# A minibinder for the SH2 domain of SH2 domain-containing adapter protein E

Target, the SH2 domain of human SH2 domain-containing adapter protein E: WYHGAISRAEAESRLQPCKEAGYLVRNSESGNSRYSIALKTSQGCVHIIVAQTKDNKYTLNQTSAVFDSIPEVVHYYSNEKLPFKGAEHMTLLYPV

Starting binder, 64 residues: SSRRERLEDLLEQVGNYMAVARGVSLEELRNRYMDEIERALDAEGSAFDAAEKAIDLIEAKLDS

In silico complex, binder last:
Amino acid sequence: WYHGAISRAEAESRLQPCKEAGYLVRNSESGNSRYSIALKTSQGCVHIIVAQTKDNKYTLNQTSAVFDSIPEVVHYYSNEKLPFKGAEHMTLLYPV
Amino acid sequence: SSRRERLEDLLEQVGNYMAVARGVSLEELRNRYMDEIERALDAEGSAFDAAEKAIDLIEAKLDS
């Protein structure tokens, strides 16, 4: 499910043939190591920027659980609903 | 939606990220980084790309 530094448009192309809750993780193309999750929904693709704390932890927003690694974020949200409008009833089900 | 609405949505997205990643509050974004936010909004055709651009511009300024 980790695709490295691909564009938003390329991520959407790779998700196009997938079922809802198909997902991948990618990096920003701008030369930083910022991670994003791309997710297929019934309304199209949504993109979630993963915030990295100064302590090198990861979370999806200021009020969500904090994790030591991207694989742990993905694992947690494979069983818990995402905290975003447009995906609030969804989990990360189908790795692409 | 209006440009004003898109700007407020962008501020919210960038603010959630910047508070976690850099300790930059929404108030600080509004006071010190609105030029970067507006440039990103005007340059990009999608909300996600605008958020990424804004974060890149603000982080470049913080790191300079």

The binder meets the site with two helices. From helix 1, Tyr17 lies against target Arg34, Ile49 and Ala51, while Ala19 and Val20 reach target Gln62. From helix 3, Phe48 rests among target Arg8, Arg26, Ser36, His47 and Ile49. Binder Asp49 pairs with target Arg8, and binder Glu52, Asp56 and Glu59 with target Arg34.

All structures and binding outcomes here are computed, not measured. Each candidate is made from, and compared with, the best design so far, called the reference.

Candidate 1. The V20W variant is predicted to bind more weakly. In the reference, binder Val20 fits against target Ala51, Thr53, Thr59 and Gln62. The bulky indole may not fit that space, but the candidate has no reliable modelled placement to confirm it.

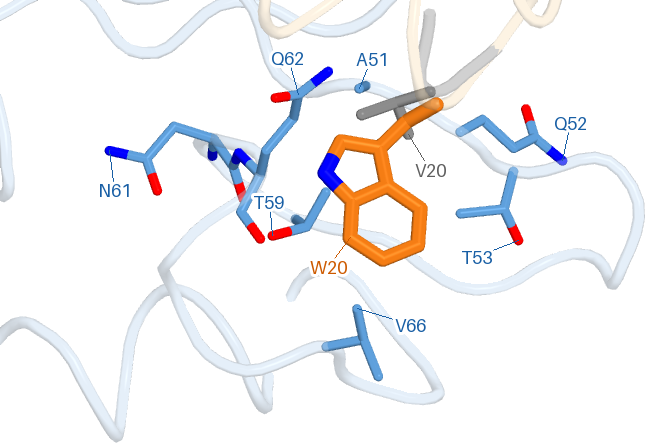
V20W near target Ala51, Thr53, Thr59 and Gln62, with the old side chain gray, the new one orange and target residues blue. Throughout, dashed lines are the polar contacts of just the one model drawn; the description keeps to bonds found in a majority of the models.

Candidate 2. The computed effect of E52N on binding is about neutral. This helix 3 position trades its salt bridge to target Arg34 for hydrogen bonds with the same residue, which may compensate for the lost charge. The reference stands.

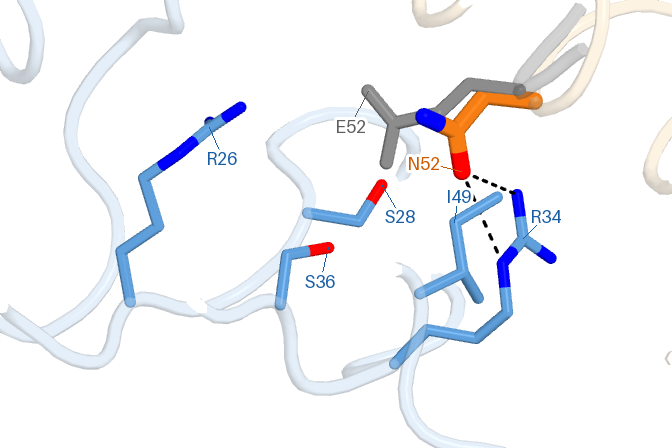
E52N with target Arg26, Arg34 and Ser36.

Candidate 3. The D49Q variant, set against the reference, is modelled as a roughly equivalent binder. Glutamine replaces the salt bridge to target Arg8 with hydrogen bonds to that arginine and to the backbone of target Cys45. Binder Glu44 now pairs with the arginine, perhaps making up the difference. The substitution is not kept.

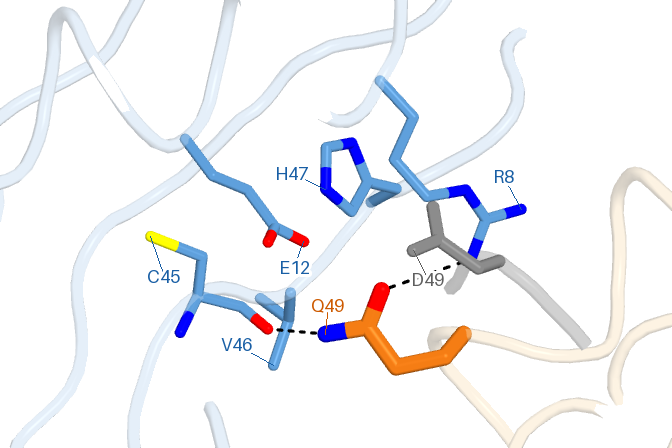
D49Q near target Arg8, Glu12 and Cys45, with the old binder laid onto the new pose.

Candidate 4. For the binder carrying A43E and F48W, predicted association is favored over the reference. Position 43, in helix 2, makes no lasting target contact in either form. Binder Trp48 keeps target His47 but exchanges the phenylalanine's other partners for target Val46, Ile48 and Phe84. Binder Glu44 also pairs with target Arg8, although binder Asp49 approaches the like charge of target Glu12. A broad ring on nonpolar surface plausibly explains the gain, but neither substitution is tested alone. Both are carried forward.

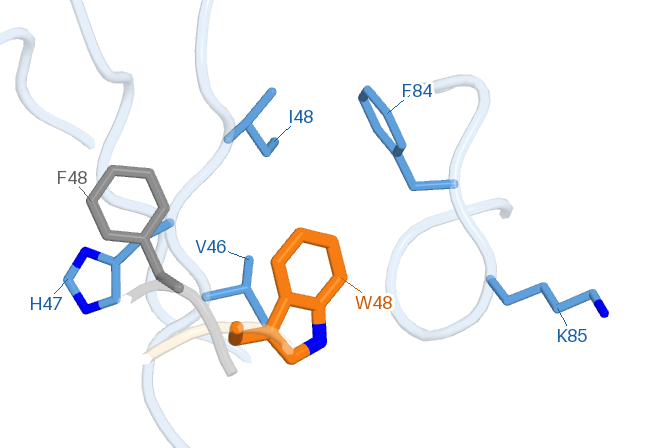
F48W near target Val46, His47, Ile48 and Phe84, with the old binder laid onto the new pose.

Candidate 5. With Y17I, A19L and E52G, predicted binding goes down sharply. The set removes the binder's Tyr17 ring, enlarges the side chain facing target Gln62, and deletes a carboxylate that in this reference bridges target Arg8, Arg26 and Arg34. Glycine may also loosen helix 3. No dependable pose emerges, and the loss cannot be apportioned.

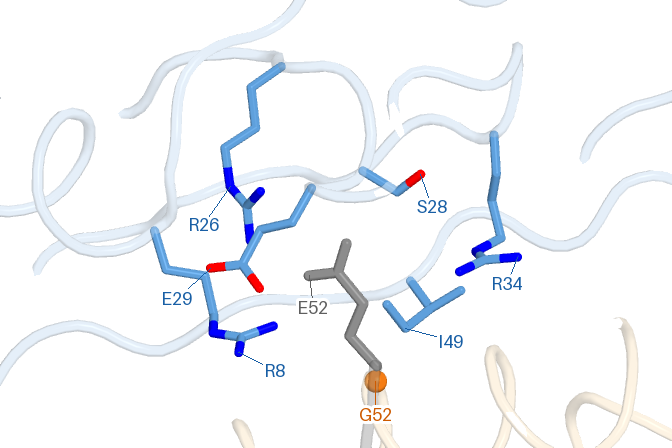
E52G with target Arg8, Arg26 and Arg34.

Candidate 6. D56Y is expected to lower affinity greatly. Binder Asp56, in helix 3, forms a salt bridge with target Arg34, whereas tyrosine only grazes target Ser30. This polar edge appears to suit a compact acid better than a large neutral ring.

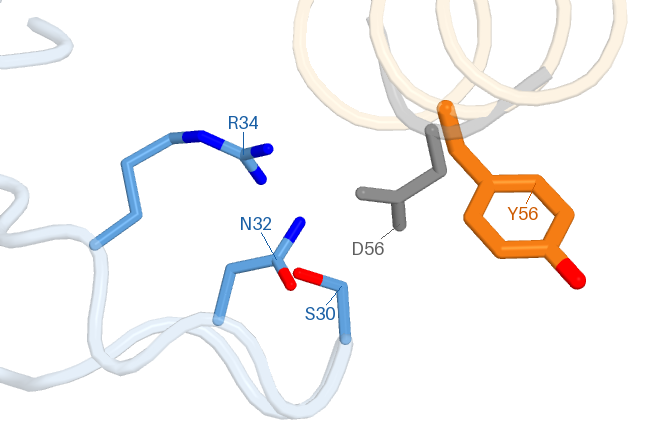
D56Y with target Ser30, Asn32 and Arg34.

Candidate 7. All told, the variant with E12D, G15T and W48L is predicted to bind far more weakly. In helix 1, position 12 loses a faint contact with target Lys85, and position 15 still only brushes target Gln62. Of the tryptophan's partners, binder Leu48 retains only target Val46. Reduced packing is a likely contributor, though threonine's modest helix propensity and the shorter acid may also matter.

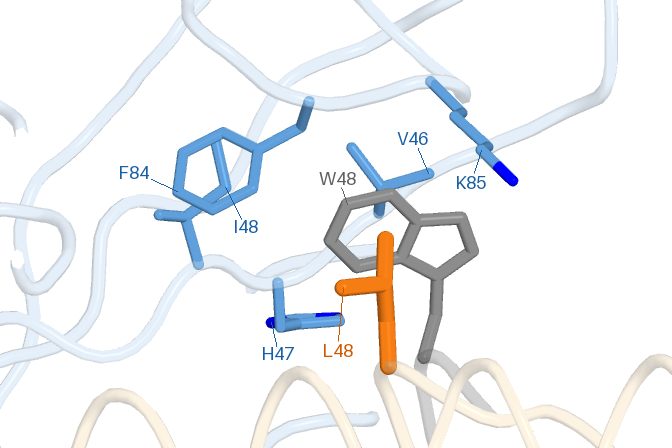
W48L with target Val46, His47, Ile48 and Phe84.

Candidate 8. The modelled effect of W48S on binding is negative. Serine gives up the indole's packing and merely skims target Arg8 and His47. New hydrogen bonds, from binder Glu52 to target Ser36 and from binder Asp56 to target Ser30, do not offset this. As a single substitution, it supports the inference that position 48 benefits from a large packing surface.

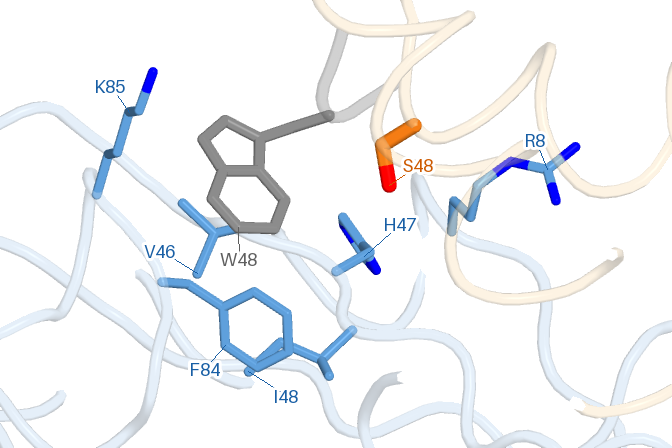
W48S with target Arg8, Val46, His47 and Phe84.

Candidate 9. The variant with R22Y, A47V and L62I, set against the reference, is a stronger predicted binder. Tyr22, in helix 1, lightly touches target Lys54, while positions 47 and 62 in helix 3 have no persistent target contact before or after. Binder Val20 gains target Asn61. Target Arg8 exchanges binder Glu44 for Ser46 and Trp48, and the tryptophan leaves target Ile48 and Phe84. Removing a positive charge near the lysine may help, but no substitution can be singled out. All three enter the reference.

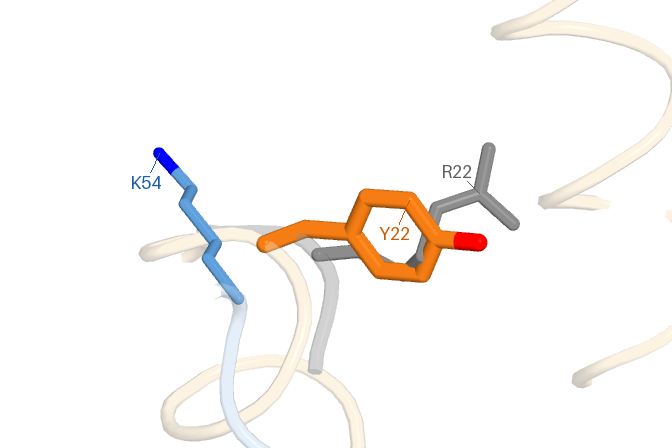
R22Y with target Lys54.

Candidate 10. For the binder carrying Q13I, computed association is favored over the reference. This helix 1 position shifts from a glancing contact with target His47 to one with target Ile49, against which binder Glu52 stops packing. A nonpolar neighbor may suit the target isoleucine, though such light contacts explain little. Q13I is retained.

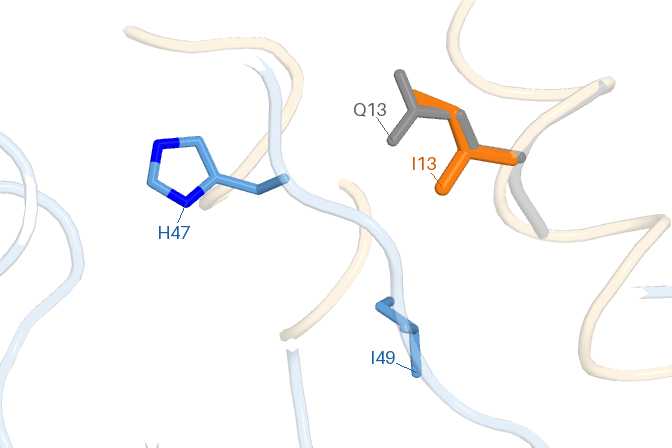
Q13I with target His47 and Ile49.

Candidate 11. With R4P, predicted binding goes up. Neither residue, near the start of helix 1, holds a contact with the target, so the interface does not explain the result. Proline is often tolerated in a helix's first turn, and an effect on fold or net charge is possible. This candidate becomes the reference.

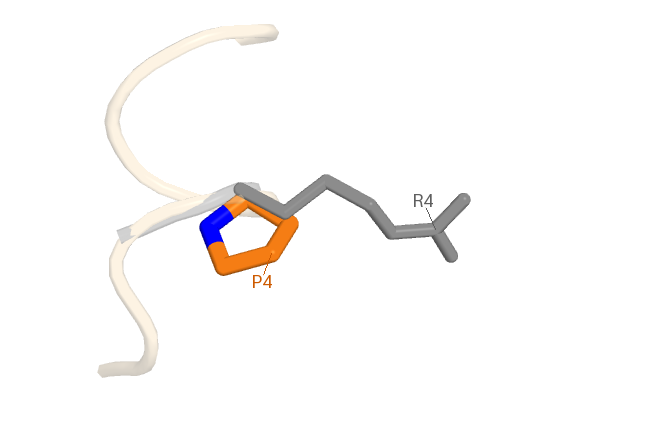
R4P, with no target residue close enough to be drawn.

Candidate 12. N16H, Y17I and I55V together are expected to lower affinity greatly. Binder His16 adds a hydrogen bond to target Gln62, and binder Val55 adds packing against target Ile49. Binder Ile17, however, keeps only target Ile49, losing Arg34 and Ala51, and contacts around target Arg8 rearrange. Both candidates containing Y17I fare badly, which suggests that the ring matters, although that substitution is never isolated.

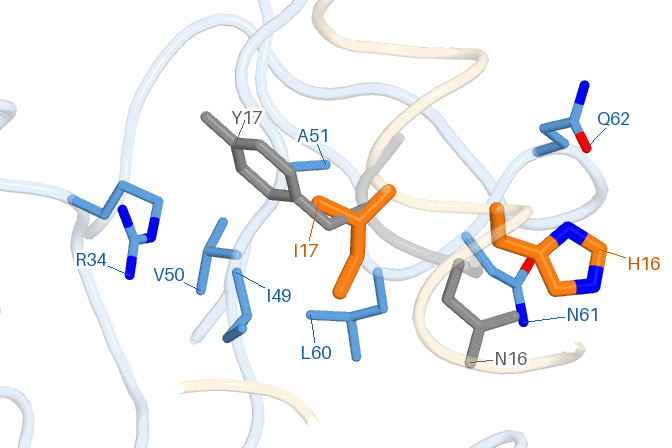
Y17I and N16H with target Arg34, Ile49, Ala51, Asn61 and Gln62.

Candidate 13. The A51R variant is predicted to bind much more weakly. Binder Ala51, in helix 3, sits just within reach of target Ile49. A long cation could crowd the interface or be repelled by the target's arginines, but the candidate cannot be placed reliably enough to tell.

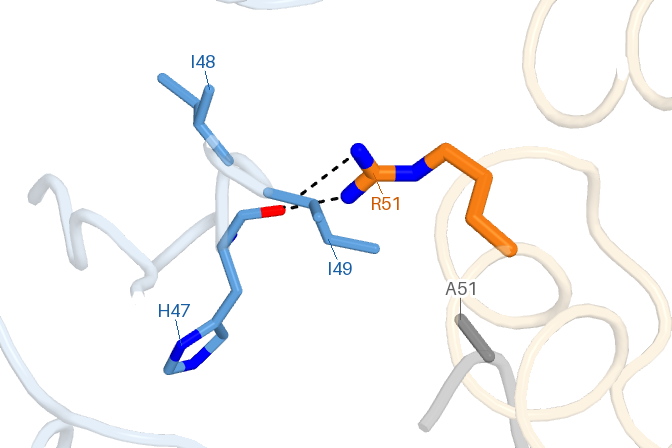
A51R with target His47, Ile48 and Ile49.

Candidate 14. The computed effect of D49N is strongly negative. Binder Asn49 still lies against target Arg8, with a hydrogen bond replacing the salt bridge. That arginine loses binder Ser46 and Trp48 and pairs with binder Glu44. Lost charge cannot be the whole explanation, since D49Q is tolerated in the starting design. Glutamine's longer reach, or the different surroundings in this reference, may account for the contrast.

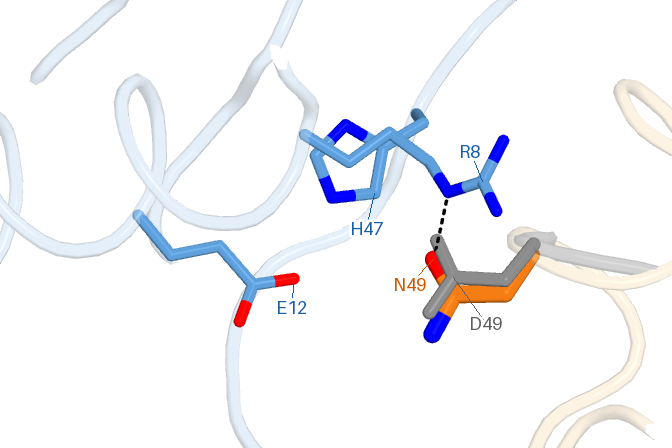
D49N near target Arg8, Glu12 and His47, with the old binder laid onto the new pose.

Candidate 15. The A19N variant, set against the reference, is modelled as a weaker binder. Asparagine keeps alanine's contact with target Gln62 and adds a hydrogen bond, so the contacts do not explain the loss. The cost of desolvating an amide, or its lower helix propensity, may outweigh the new bond.

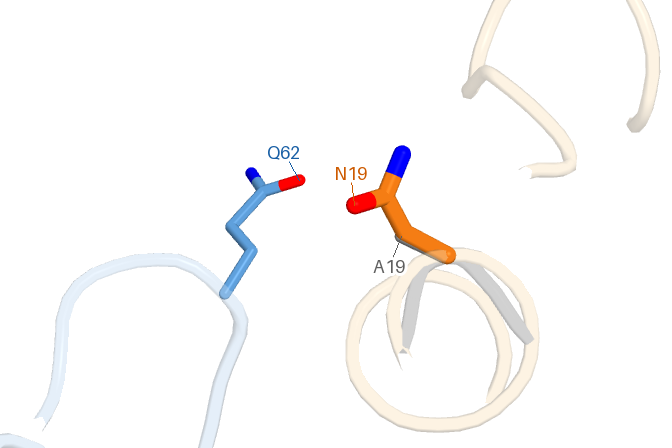
A19N with target Gln62.

Candidate 16. For the binder carrying A21Q and E52G, predicted association is heavily disfavored. Gln21, in helix 1, turns a marginal contact with target Gln52 into packing and a hydrogen bond to its backbone. Binder Gly52 forfeits the salt bridge to target Arg34 and the hydrogen bond to target Ser36. Given the earlier tolerance of E52N, losing polar bonding or helix stability may matter more than losing charge, and A21Q may share responsibility.

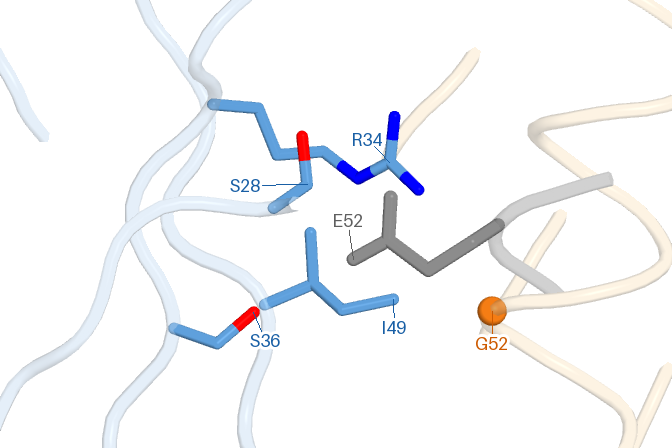
E52G with target Arg34, Ser36 and Ile49.

Candidate 17. With N16D and A19L, predicted binding falls steeply. Binder Asp16 keeps target Asn61 and gains a hydrogen bond to target Gln62, which binder Leu19 touches as alanine does. Elsewhere, binder Val20 loses target Asn61, and binder Ser46 and Trp48 lose target Arg8. The pair may shift how the binder sits, but their effects cannot be separated. Neither is kept.

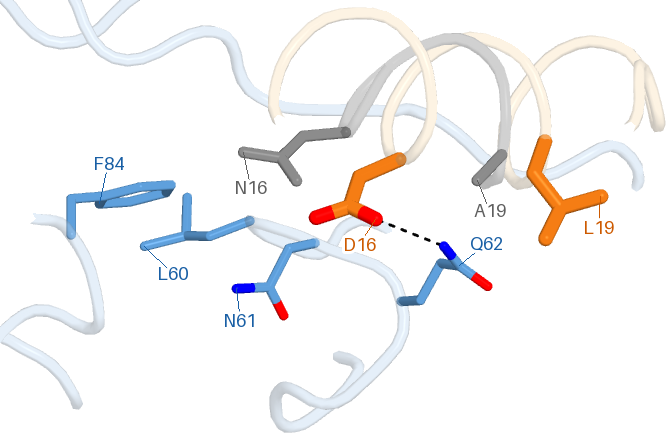
N16D and A19L with target Leu60, Asn61, Gln62 and Phe84.

The best design overall is candidate 11, which carries R4P, Q13I, R22Y, A43E, A47V, F48W and L62I and is predicted to bind far better than the starting design.

Final binder: SSRPERLEDLLEIVGNYMAVAYGVSLEELRNRYMDEIERALDEEGSVWDAAEKAIDLIEAKIDS

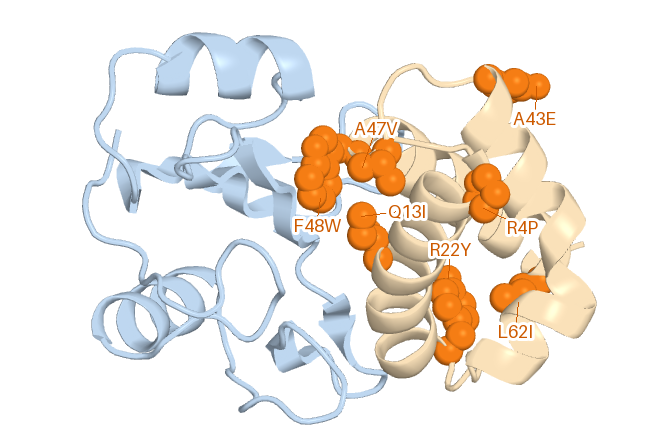
The final complex, with the target pale blue, the binder pale orange and side chains that differ from the start as orange spheres.

The predictions favor a binder that meets the target's arginines with acidic and polar groups from helix 3. Binder Asp49 pairs with target Arg8, while binder Glu52, Asp56 and Glu59 surround target Arg34. They also favor a large aromatic residue at binder position 48, with tryptophan against target Arg8, Val46 and His47. On helix 1, the preferred face has isoleucine at 13, compact alanine and valine at 19 and 20 beside target Gln62, and probably an aromatic ring at 17. Proline at 4 helps from outside the interface.

The changes to avoid on the binder are tryptophan's bulk at 20, arginine at 51, a small side chain at 48, asparagine at 19 or 49, tyrosine at 56 and, on evidence from combined substitutions only, glycine at 52. An added hydrogen bond to target Gln62 is not in itself a sign of better predicted binding.